The target is the bacterial small ribosomal subunit protein bS16.

Target sequence: MVVIRLARGGAKNRPFYNIVVTDSRNRRDGRFIERVGFYNPVAAEGSERIRLNSDRLAYWTGVGAQVSDAVAKLLKQQAA

Starting nanobody, numbered sequentially along the chain: EVQLVESGGGLVQAGGSLRLSCVASGIDVKKAFLAWYRQPPGNERDWVATIYSSTTVYADSVKGRFTVSRDNAKNTLYLQMNSLEPEDTATYYCWDILDRIWGQGTLVTVSS

Co-folded model of the target and the binder:
């Protein structure tokens, strides 16, 4: 099953998340089909906190990828 | 609560055109992550198109014939279907991807 989820990157005390398309059986961070954005919860002022590749998100969801609850929450916050 | 109500389906001859509507409540269509799906008789639902932000993506089978648009004042998503073929016969559904809500569907029948 193909899922769009957050994949932890960054350092131990400086979390950074890639928004990735992956097979749901791949539980390891860093293994994915495609990166479709990022979320940096500790972004410095003036730096991008979130970036979304809208056309890739639209494509993958259209072909059946499921959006994880974490990504769905994030996308709803950006729409507001 | 999020609700989606499709309308505009009907009987149309091959080569014809039809415009479907999906009226939304509980969400803002301008910012929503929405899709059109269709279910041919006796078959599984097939993806038709997705719209998110300013981006629209289409399935290969409908590209160039179908167009998705929004009317933000009416909070409505549209599917303009041109050059219709009998294979386009299906119940068409509006889908809210993030809230996981389906509309009730509207039947389109394309006769030869």

All structures and binding outcomes here come from computation, not experiment.

Trial 1. What does S53G/L98I/R100Y do to the starting design, the initial reference?

Result: A large predicted loss, with no reliable binding pose. In the reference, CDR2's S53 only grazes the target, but in CDR3, L98 packs against target A72, L75 and K76, while R100 hydrogen-bonds to target V67's backbone and forms a salt bridge with D69. Tyrosine cannot supply that charge, though no single change can be blamed.

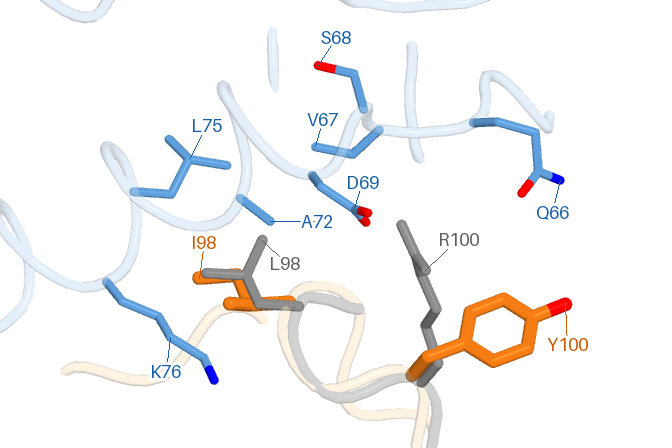
L98I and R100Y near target V67, D69, A72, L75 and K76, with old side chains gray, new ones orange and target residues blue. Each close-up shows one of several predicted models, with close polar atoms joined by dashes; a bond that most other predictions lack is treated as absent in the text.

Trial 2. How does F33S/T50V fare?

Result: It is predicted to bind worse, and its placement is uncertain. CDR1's F33 had covered the target's helical residues L57, A58, T61 and L75, and CDR2's T50 had touched A58. Losing the large ring is a plausible cause, but this pair cannot establish it.

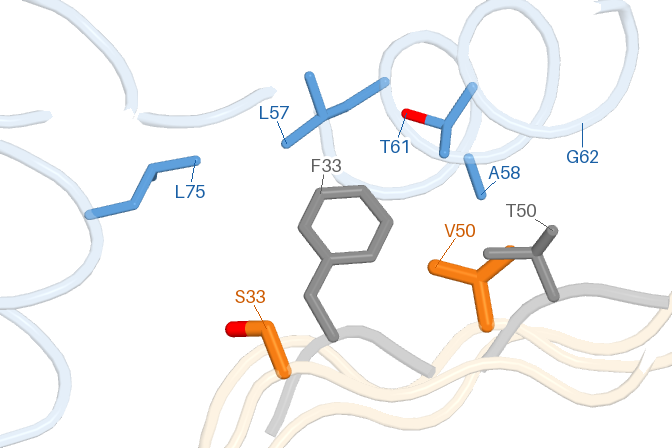
F33S and T50V beside target L57, A58, T61 and L75.

Trial 3. What comes of V57M in CDR2?

Result: The change is predicted to be neutral. Methionine keeps valine's contacts with target A58 and Y59 and also reaches D55, to no evident benefit.

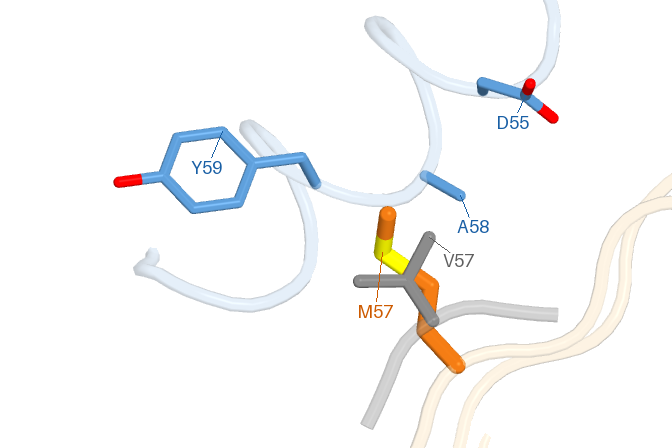
V57M with target D55, A58 and Y59.

Trial 4. What about S53R/S54E, also in CDR2?

Result: A predicted gain, making this the reference. Binder R53 brushes target L52, S54 and Q78, where serine brushed only S54. Binder position 54 has no stable contact before or after. Such light contacts leave the gain unexplained.

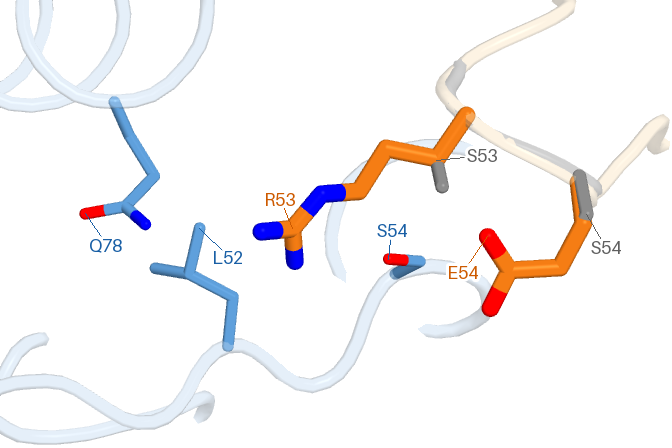
S53R and S54E near target L52, S54 and Q78.

Trial 5. How does R100K compare?

Result: The predicted effect is negative. Lysine keeps the charge yet only skims target Q66, V67 and D69, losing the hydrogen bond and salt bridge. Arginine's broad guanidinium group seems better able to engage both partners.

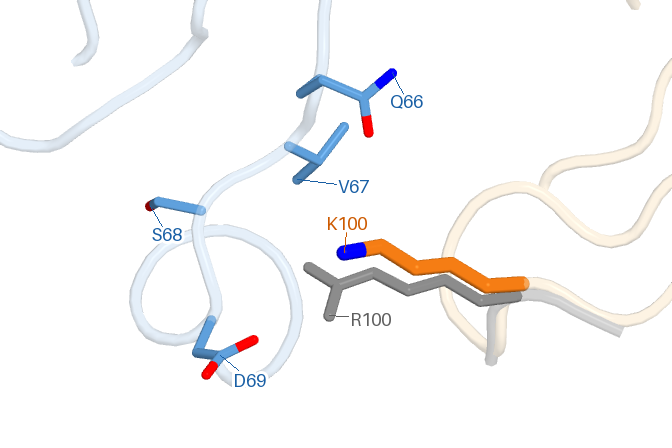
R100K beside target Q66, V67 and D69.

Trial 6. What is the effect of Y52F in CDR2?

Result: Predicted binding is essentially unchanged. Phenylalanine still lies against target S54 and L57 and adds L52, so the hydroxyl appears dispensable.

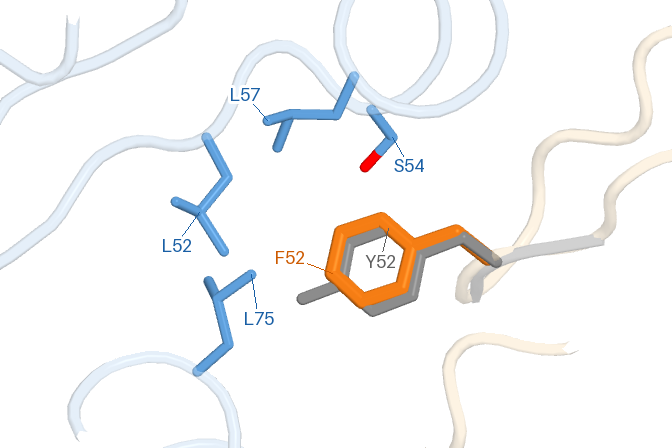
Y52F with target L52, S54 and L57.

Trial 7. And V57L?

Result: It is computed to be neutral. Leucine meets target A58 and Y59 just as valine does, although binder F33 slips away from target L75.

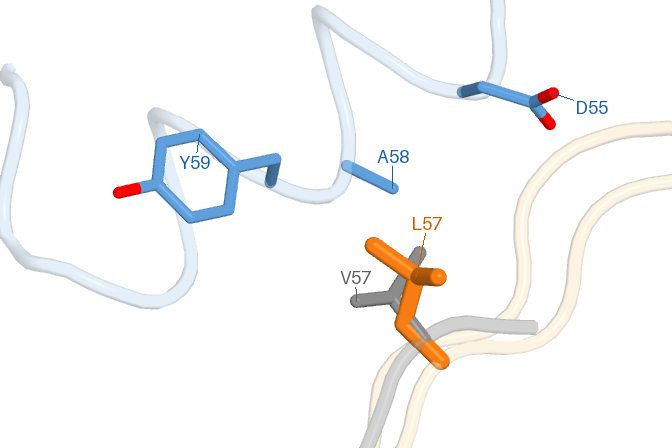
V57L near target A58 and Y59.

Trial 8. What happens with R53I?

Result: This is predicted to be deleterious. Isoleucine gives up arginine's light contacts with target L52, S54 and Q78 and merely grazes A79. New hydrogen bonds from binder Y37 and Y52 to the target backbone do not compensate. A long, polar side chain may suit this position better.

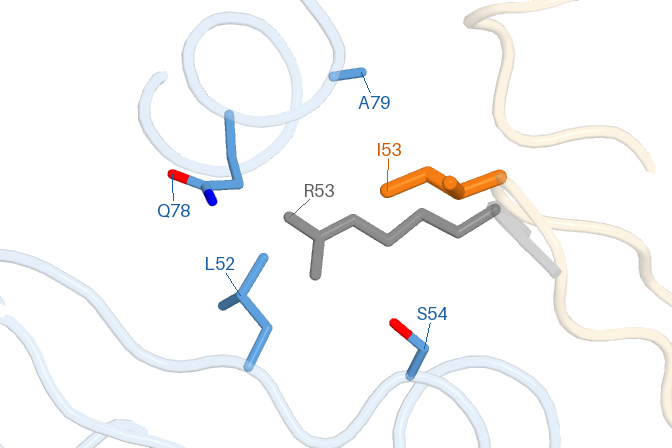
R53I among target L52, S54, Q78 and A79.

Trial 9. How does Y52M/V57A/D99N perform?

Result: There is no predicted gain or loss. Binder M52 keeps target S54 and L57 and adds A58, while binder A57 loses target Y59 and hardly reaches A58. In CDR3, N99 replaces the salt bridge to target K76 with a hydrogen bond. These positions look tolerant, though the effects could cancel.

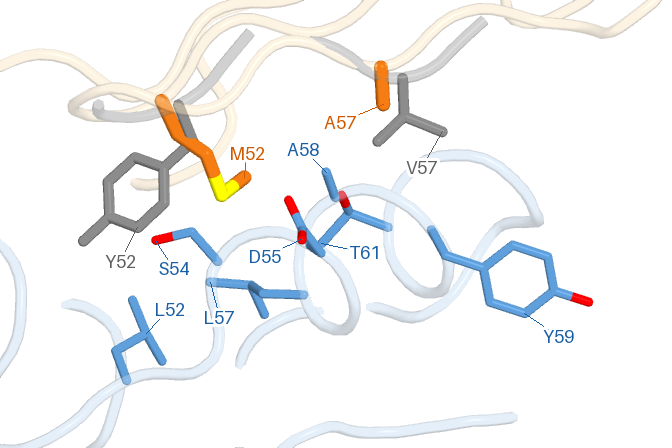
Y52M and V57A beside target S54, L57, A58 and Y59.

Trial 10. What does D28T/F33L/R100K do?

Result: The set is predicted to be neutral. CDR1 position 28 has no lasting contact either way, L33 retains only target T61, and K100 just brushes target Q66. R100K alone was unfavorable, so something may offset it, perhaps new contacts from binder Y37, W47 and Y52 to target G62, V63 and L52, respectively.

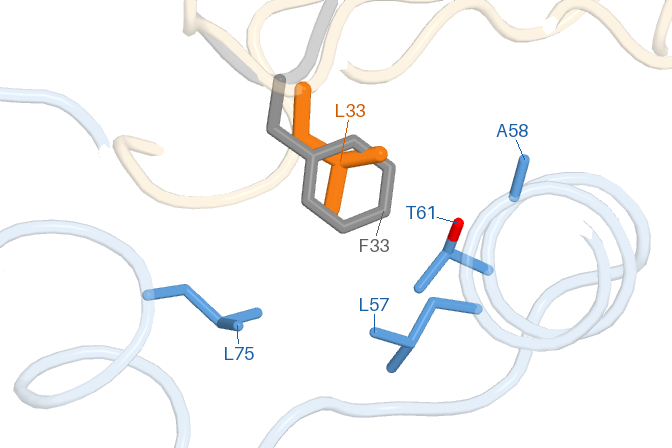
F33L with target L57, A58, T61 and L75.

Trial 11. What follows from D99Y?

Result: It is predicted to bind better and becomes the reference. The salt bridge to target K76 gives way to tyrosine packing against that residue. Lysine's long hydrocarbon stem can support a ring, which may be worth more than an ion pair competing with water.

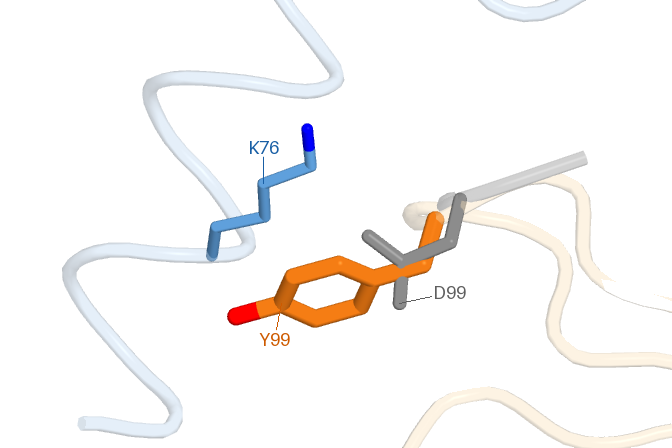
D99Y next to target K76.

Trial 12. How does F33Y/Y52S fare?

Result: The predicted effect is strongly negative. Binder Y33 touches target L52 and L57, abandoning A58, T61 and L75, and binder S52 keeps only target S54. The added hydroxyl at 33, the lost bulk at 52, or both may disrupt the hydrophobic packing.

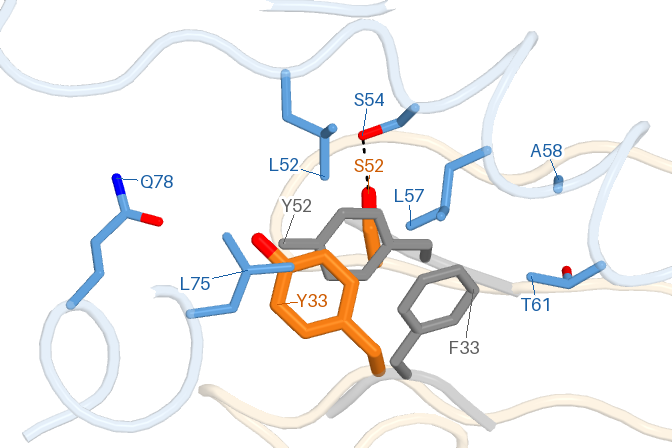
F33Y and Y52S near target L52, S54, L57, A58, T61 and L75.

Trial 13. What about T50E?

Result: A large predicted loss, and the complex cannot be modelled with confidence. Binder T50 had rested on target A58. A longer, charged side chain probably fits poorly against that small, nonpolar helix residue.

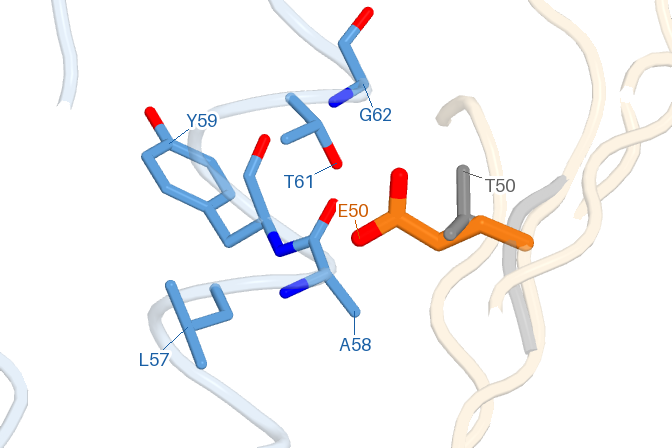
T50E, laid onto the earlier design's pose, near target L57, A58, Y59 and T61.

Trial 14. What does V57L do in the present reference?

Result: The predicted effect is again negligible, with target A58 and Y59 still contacted. Binder T55 gains a hydrogen bond to target D55's backbone, while binder Y52 loses target L57.

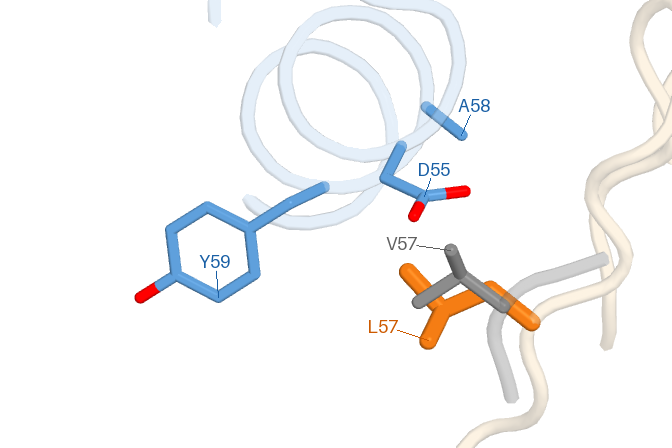
V57L beside target D55, A58 and Y59.

Trial 15. How does K31T/V57L/I97T compare?

Result: The combination is computed to be favorable and becomes the reference. CDR1's T31 stays against target A79 but loses lysine's hydrogen bond to the A80 backbone. Binder L57 keeps target A58 and Y59, and CDR3's T97 touches target T61 as isoleucine did. Since V57L alone was neutral, one or both threonines probably contribute, though the contacts do not show how.

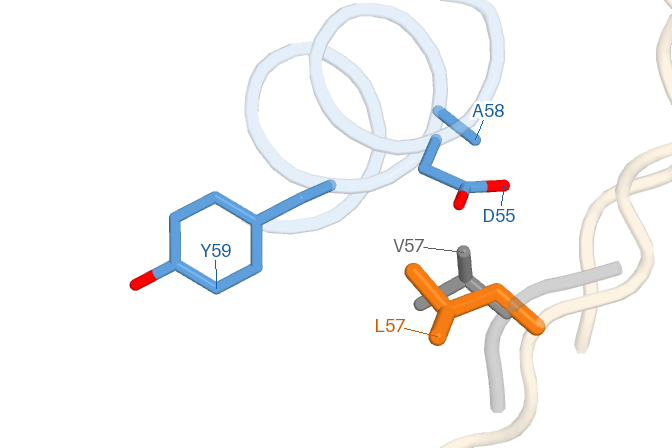
V57L with target D55, A58 and Y59.

Trial 16. What comes of T31I/T55Y/R100N?

Result: It is predicted to bind much worse, with no dependable pose. Binder T31 had touched target A79, and CDR2's T55 had nestled against target S54 and D55, hydrogen-bonding to the latter. Tyrosine may be too bulky there, and asparagine cannot reproduce R100's salt bridge, but their effects cannot be separated.

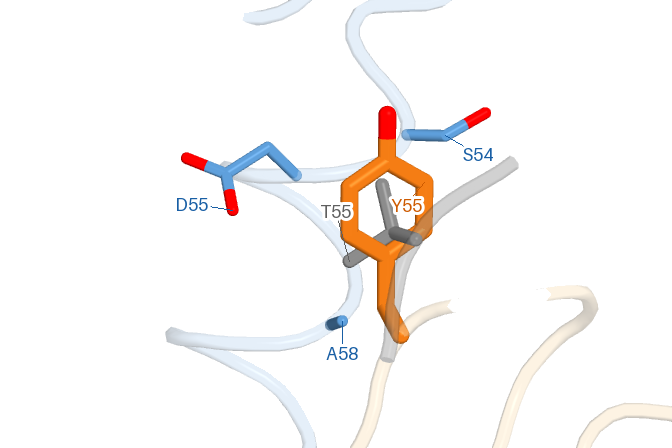
T55Y near target S54, D55 and A58.

Trial 17. What is the effect of F33S alone?

Result: The change is predicted to be highly deleterious, leaving the pose unresolved. Serine is too small to cover target L57, A58 and T61 as phenylalanine did, which suggests that this hydrophobic contact anchors the binder.

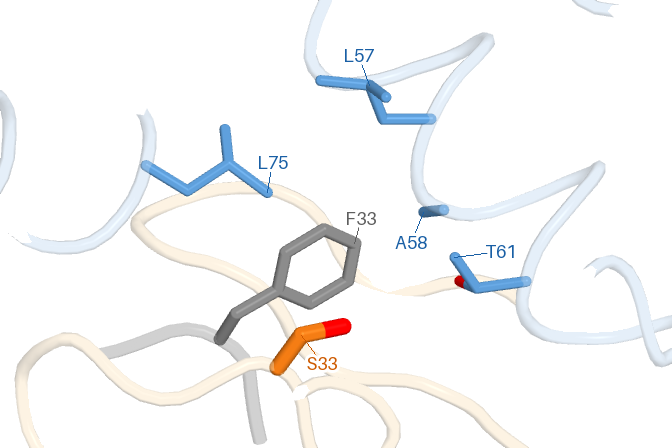
F33S beside target L57, A58, T61 and L75.

The best design comes from trial 15 and carries K31T/S53R/S54E/V57L/I97T/D99Y. It has a confidently modelled interface and is predicted to bind far better than the start.

Final sequence: EVQLVESGGGLVQAGGSLRLSCVASGIDVKTAFLAWYRQPPGNERDWVATIYRETTLYADSVKGRFTVSRDNAKNTLYLQMNSLEPEDTATYYCWDTLYRIWGQGTLVTVSS

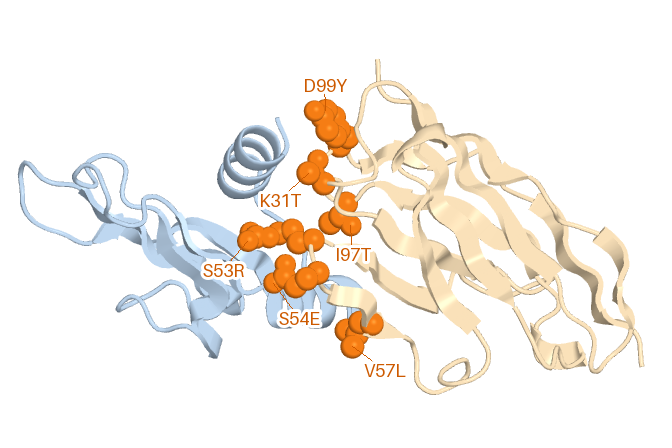
The final complex, with the target pale blue, the binder pale orange and side chains that differ from the start as orange spheres.

Against the target helix bearing L57, A58 and T61, the predictions favor a hydrophobic side chain at binder position 33, with phenylalanine the best supported, and a small, uncharged one at 50. Around target S54 and D55, they favor designs with a bulky residue at binder 52, arginine at 53 and threonine at 55. Binder 57 accepts several nonpolar side chains, and threonines at 31 and 97 are favored as part of a combination.

On the CDR3 side, the favored designs keep L98 against target A72, L75 and K76, place tyrosine at 99 against K76, and use R100 to engage target V67 and D69. The predictions argue against serine at 33, glutamate at 50, isoleucine at 53 and the pair F33Y/Y52S. Replacing R100 is also risky, even with lysine.